# Shaping a helical minibinder against a DUF3768 protein

The target is a DUF3768 domain-containing protein from the bacterial order Hyphomicrobiales. Its binding site spreads across several strands and the neighbouring loops, with a small contribution from a helix.

Target sequence: MVGFRLPGESEMDKTARVRELNDAFRQTFTSGLIQLSARVNALPDADKAMVLDKVRTQDLFDRDYDPYGEHTFLLVEHDGAVYFARIQYYGADLRRWSDDPSDPIKTVRVLTVMHEEEY

The starting design, a helical minibinder of 91 residues: MSEKVKKVFKKFKEAAGPMLEKYKKVAEALRKRINELKKEIEAAGGKSEALKKELDEVAALLRKYRFLYIMEQTFYEAKQADEARKGEPPQ

All structures here are computed, and each effect on binding is judged from a prediction model's assessment of the interface, not from measurement. Each trial alters the best design so far and is compared with it.

## The strand face and its rim

Trial 1 makes the change F9→V in binder helix 1, and the variant scores far below the start. The phenylalanine lies against target D64, Y65, F73 and L75, whereas with valine the binder cannot be placed reliably. A short, branched side chain probably cannot span this patch, and F9 stays.

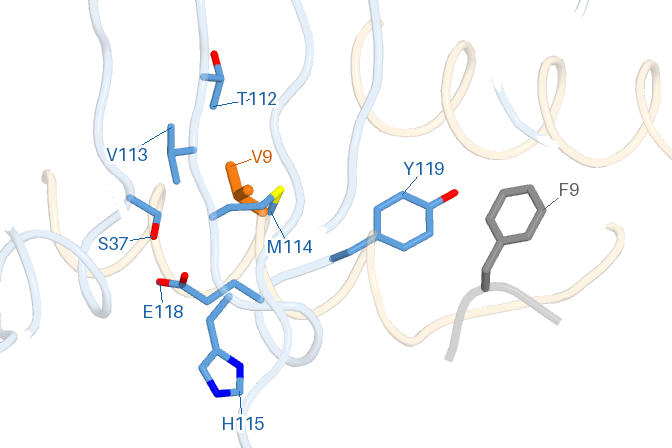
F9→V, with the variant overlaid on the earlier pose, the old side chain in gray, the new one in orange and target residues including T112, M114 and Y119 in blue. Dashes in these pictures mark polar contacts in a single prediction; a bond that most other predictions lack is treated as absent in the text.

In trial 2, E72→I in helix 3 is predicted to diminish binding sharply. Binder E72 hydrogen-bonds to target Y119, with a backbone bond also joining the pair, and the variant has no dependable bound arrangement. Isoleucine's side chain cannot form hydrogen bonds, which may undo this attachment. The glutamate is kept.

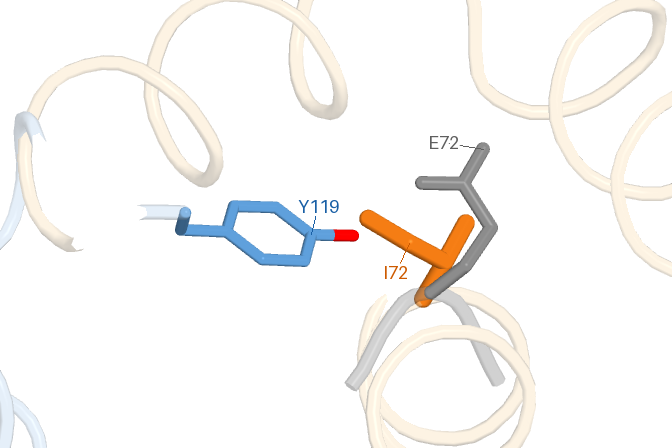
E72→I beside target Y119, with the variant overlaid on the earlier pose.

Trial 3, R66→S in helix 3, scores about level with the start and is not carried forward. Serine gives up the arginine's hydrogen bond to the backbone of target R95 but still touches target W97, while binder F67 gains contact with target R86. The long, positive side chain appears dispensable.

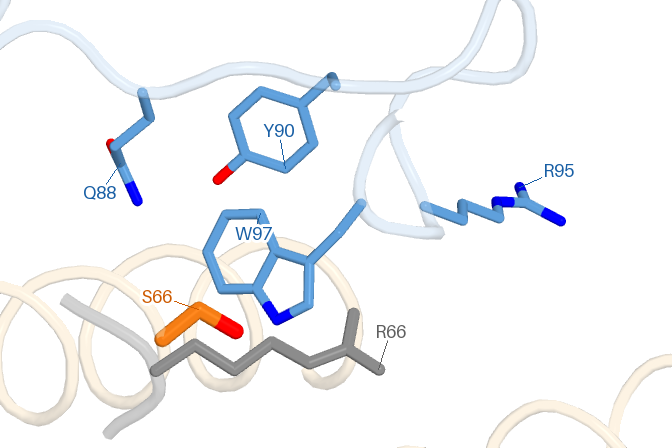
R66→S among target Q88, Y90, R95 and W97.

Trial 4 combines F67→W and M71→A in helix 3 and comes out far behind in the prediction. Binder F67 originally covers target Q88, T112 and M114, and binder M71 nestles among target F73, F84, R86 and Y119. The variant cannot be docked with confidence and is dropped. Tryptophan may crowd its site, or alanine may leave a cavity, but the pairing cannot tell these apart.

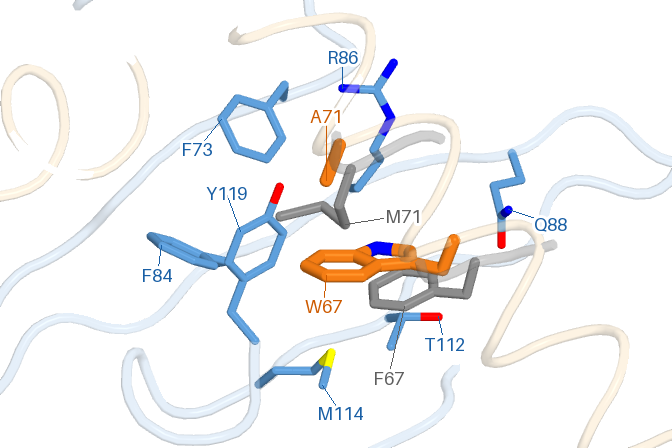
F67→W and M71→A with target F73, F84, R86, Q88, T112, M114 and Y119.

Trial 5 introduces I70→E in the same helix, a change predicted to boost binding greatly. Isoleucine rests against target R86, Q88 and W97. Glutamate leaves W97 but keeps the other two, adding a hydrogen bond to Q88 and a backbone hydrogen bond with R86. An acidic, polar group plausibly suits these neighbours better than a hydrocarbon does. Contacts also shift elsewhere, with binder L55 reaching target R95 and binder F9 leaving target F73. This variant becomes the best design so far.

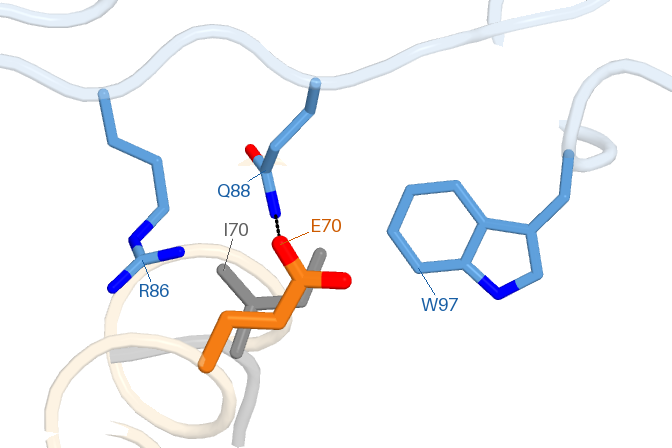
I70→E next to target R86, Q88 and W97.

## Around the target's arginine-bearing loop

Trial 6 pairs K38→E in helix 2 with L62→F in helix 3, and it scores above the best design so far. The lysine has no stable partner, whereas glutamate forms salt bridges with target R95 and R96, despite lying near the target's negative D93. At binder position 62, leucine only grazes target R95, while phenylalanine lies against both R95 and W97. Complementary charge and broader packing could each help, evidently enough to offset a few lost hydrogen bonds from binder R63 and R66. Both changes are carried forward.

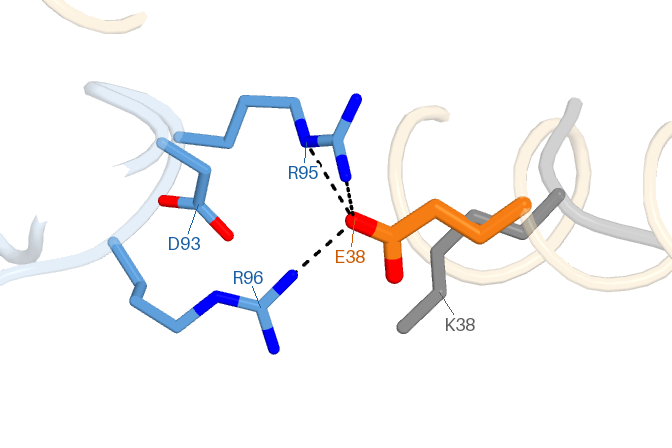
K38→E near target D93, R95 and R96, with the old binder overlaid on the new pose.

With F62→W, trial 7 leaves predicted binding about where it was. The larger ring adds target Y90 and R96 to its contacts with R95 and W97, but binder I34 loses touch with target R95. Covering more of the loop brings no clear gain, so F62 remains.

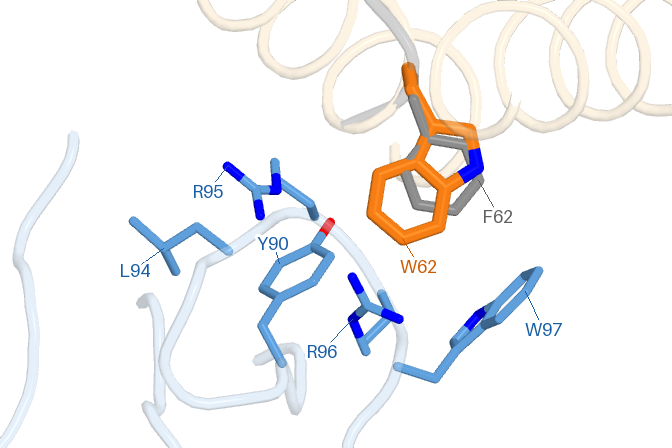
F62→W against target Y90, L94, R95, R96 and W97.

Trial 8 makes two changes in helix 3, R63→E and E77→D, and scores far below the best design so far. Binder R63 contacts target Y90 and L94 and hydrogen-bonds to the L94 backbone, while glutamate retains only Y90. Binder D77 gains a hydrogen bond to target Y68, which the longer glutamate merely brushes. A loosened hold on the loop is a plausible cause, though neither change is tested alone and binder E70 also loses its backbone bond with target R86. Neither is kept.

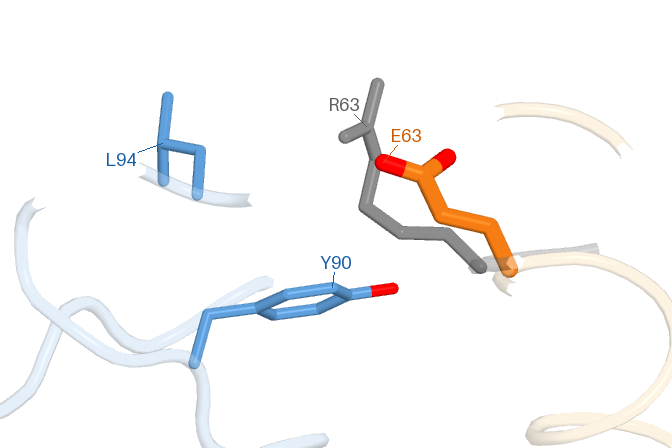
R63→E beside target Y90 and L94.

In trial 9, F62→Y and R63→K together come out behind in the prediction and are set aside. Lysine preserves the arginine's contacts, but tyrosine keeps only target R95 and loses W97. Binder R31 also moves away from target R96. The added hydroxyl may fit poorly here, although a cost from the lysine cannot be excluded.

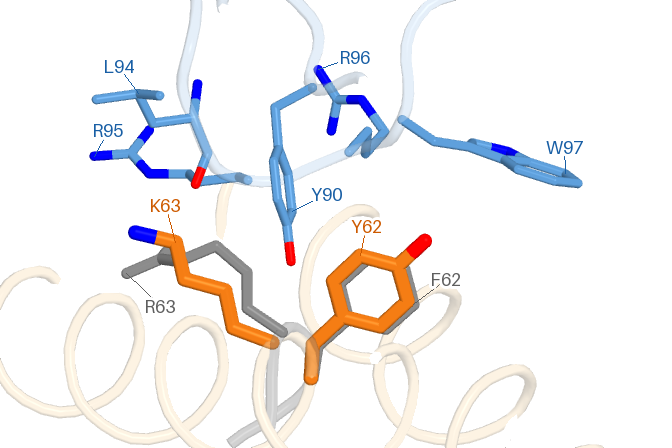
F62→Y and R63→K with target Y90, L94, R95, R96 and W97.

Trial 10 joins R31→Q in helix 2 to R66→S, and the pair is predicted to boost binding. Binder R31 holds a positive charge close to target R96. Glutamine keeps that contact without the repulsion and hydrogen-bonds to the backbone of target R95. Serine maintains the packing against target Y90 and W97 and adds a hydrogen bond to W97. Elsewhere, binder K11 forms a salt bridge with target E116, and binder A27 meets target W97. Trial 3 hints that glutamine contributes more, but it tested serine in a different background. Both changes enter the best design so far.

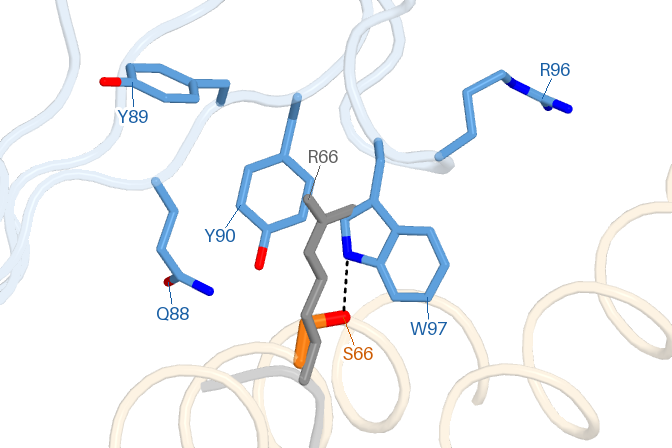
R66→S among target Q88, Y89, Y90, R96 and W97.

## Where helices 1 and 3 meet the target

Trial 11, with K4→F in helix 1 and F75→S in helix 3, scores below the best design so far. Binder F4 touches target E77, G80, A81 and V82 but lacks the lysine's hydrogen bond to the G80 backbone. Binder S75 finds no lasting partner, whereas phenylalanine sits among target F73, F84 and Y119. Emptying that aromatic cluster may be costly, though the change at position 4 and the loss of the K11 salt bridge could also matter. The pair is dropped.

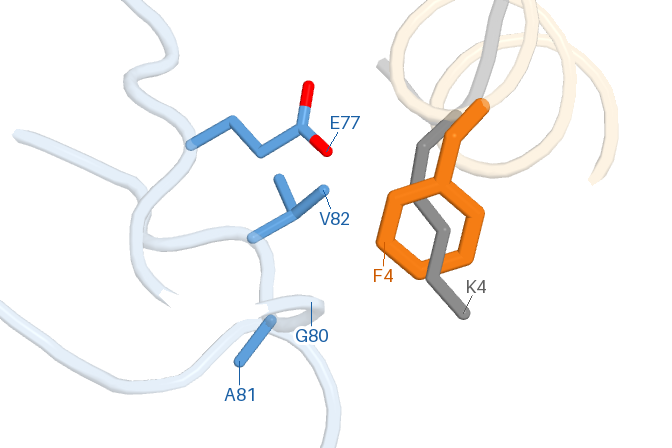
K4→F near target E77, G80, A81 and V82.

Trial 12 tests F12→H in helix 1 with E83→K in helix 3 and comes out roughly even. Phenylalanine contacts target F84, E116 and Y119. Histidine keeps F84, loses Y119 and hydrogen-bonds to E116, perhaps trading packing for polar bonds of similar worth. Binder position 83 makes no consistent contact with either charge. Neither change is adopted.

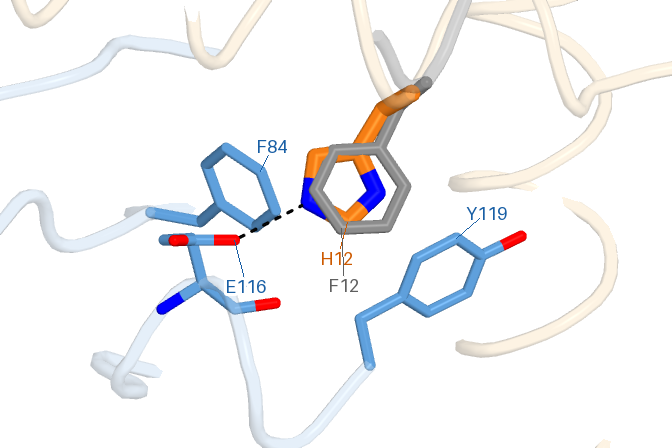
F12→H with target F84, E116 and Y119.

E70→D, in trial 13, makes little difference to predicted binding. By now binder E70 has a salt bridge and a backbone hydrogen bond with target R86. The shorter aspartate loses both, yet still touches R86 and hydrogen-bonds to target Q88. Together with trial 5, this suggests that an acidic, polar side chain matters more than any particular bond. E70 stays.

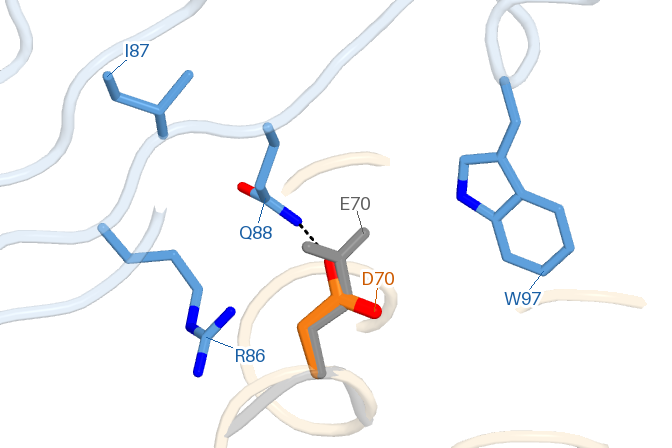
E70→D beside target R86, I87, Q88 and W97.

Trial 14 removes a side chain with F12→G, and the variant scores on a par with the best design so far. The contacts from this position to target F84, E116 and Y119 disappear, while binder E77 gains a hydrogen bond to target Y68. The contacts do not explain why losing a whole ring costs so little. F12 is retained, though it appears unnecessary.

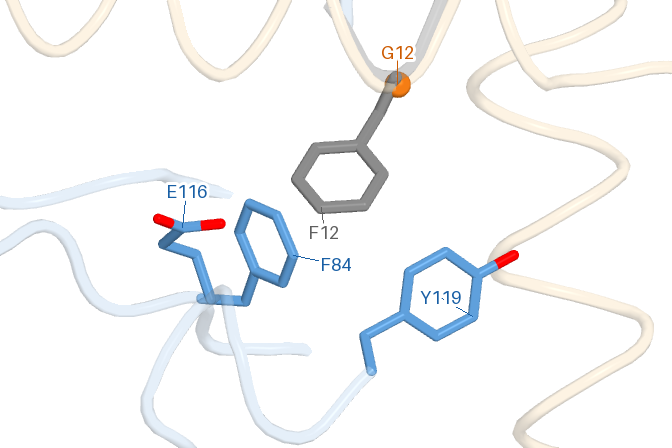
F12→G facing target F84, E116 and Y119.

In trial 15, S66→A with E83→K has no clear effect on predicted binding, and neither is kept. Alanine still touches target W97 but loses the serine's hydrogen bond to it and its contact with target Y90. Binder E70 picks up a hydrogen bond to W97, which may compensate. Binder K83 again has no regular partner.

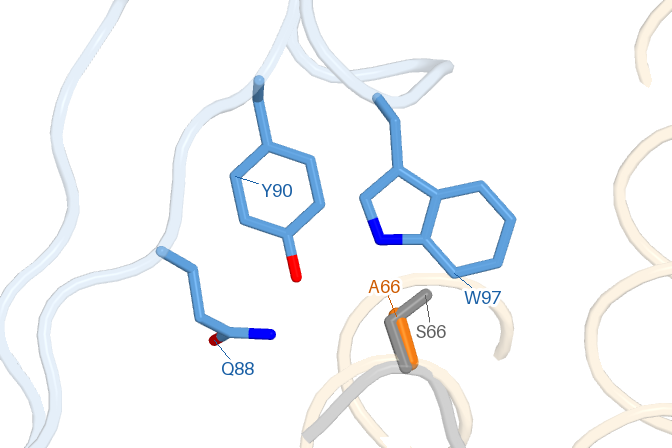
S66→A near target Q88, Y90 and W97.

Trial 16 brings M71→K and A78→Q into helix 3, and together they are predicted to diminish binding greatly. Lysine keeps the methionine's contacts with target F84 and Y119 but loses F73 and R86. Glutamine reaches target P67, whereas alanine only skims target D64. Binder E72 also loses its backbone bond with target Y119. Burying a charge among aromatic rings is a likely penalty, although, as in trial 4, position 71 does not change alone. The variant is discarded.

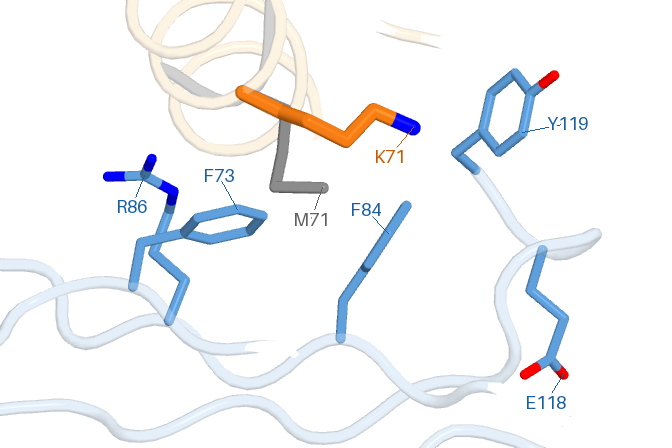
M71→K among target F73, F84, R86, E118 and Y119.

Trial 17 combines F9→Y with A27→T in helix 2 and comes out neither ahead nor behind in the prediction. Tyrosine holds on to target Y65 and L75, though not D64, and threonine touches target W97 as alanine does. Set beside the valine of trial 1, this suggests that binder position 9 needs a large side chain such as a ring. Binder E72 loses a hydrogen bond to target Y119 here, so that bond alone may not explain trial 2. The changes are not carried forward.

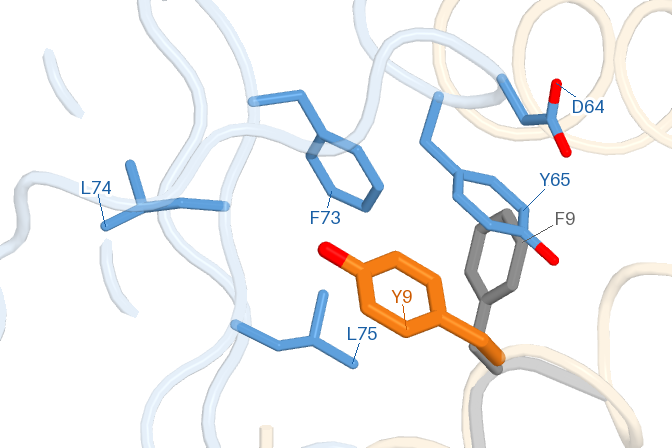
F9→Y with target D64, Y65, F73, L74 and L75.

Trial 18 makes V5→E in helix 1 and M19→G in helix 2, and it scores much like the best design so far. Glutamate keeps the valine's contacts with target L75 and V82 and extends to target V76 and E77. Its hydrogen bond to that E77 backbone may be offset by repulsion between the two acids. Binder position 19 has no persistent contact before or after, and neither change is taken up.

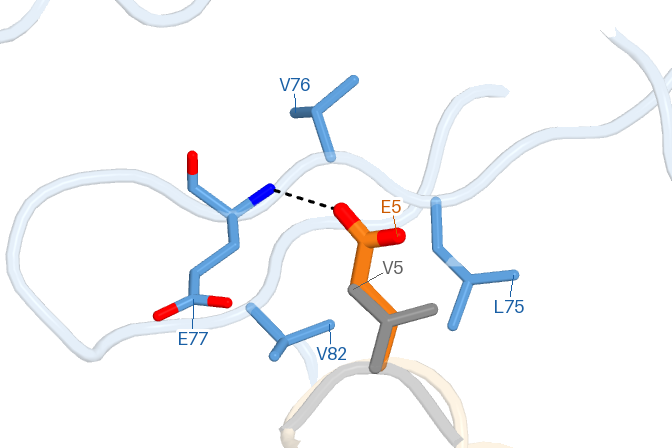
V5→E beside target L75, V76, E77 and V82.

## The whole interface

The best design overall is the one from trial 10, carrying R31→Q, K38→E, L62→F, R66→S and I70→E. It scores far above the start, and its interface is predicted with confidence.

Its sequence: MSEKVKKVFKKFKEAAGPMLEKYKKVAEALQKRINELEKEIEAAGGKSEALKKELDEVAALFRKYSFLYEMEQTFYEAKQADEARKGEPPQ

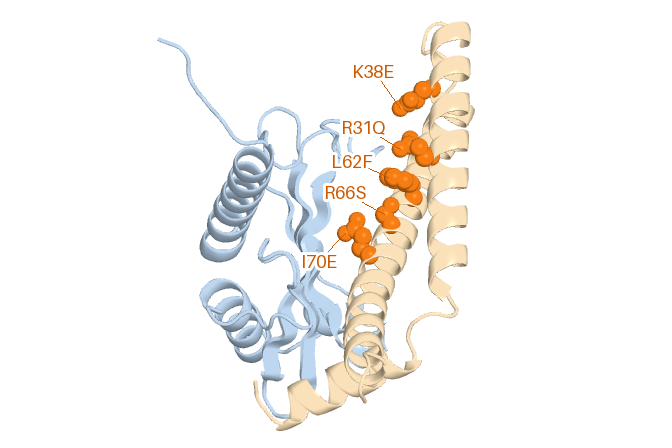
The final complex, with the target in pale blue, the binder in pale orange and the side chains that differ from the start as orange spheres.

On the target's strand face, the predictions favor large hydrophobic side chains: an aromatic ring at binder position 9 and, on the evidence of paired changes, binder F67, M71 and F75. Beside these they favor polar partners, namely glutamate at binder position 72 for target Y119 and either acid at position 70 for target R86 and Q88.

At the loop bearing target R95, R96 and W97, the favored binder combination is a negative E38, a neutral Q31 and an aromatic F62 or W62, with R63 reaching toward the backbone of target L94. These preferences also rest mostly on paired changes. Binder positions 12 and 66 are tolerant, and positions 5, 19, 27 and 83 accept the replacements tried.

The predictions argue against valine at binder position 9 and isoleucine at 70 or 72. They also disfavor the variants that shrink or charge M71, strip the ring from F75, make position 63 acidic, or pair Y62 with K63.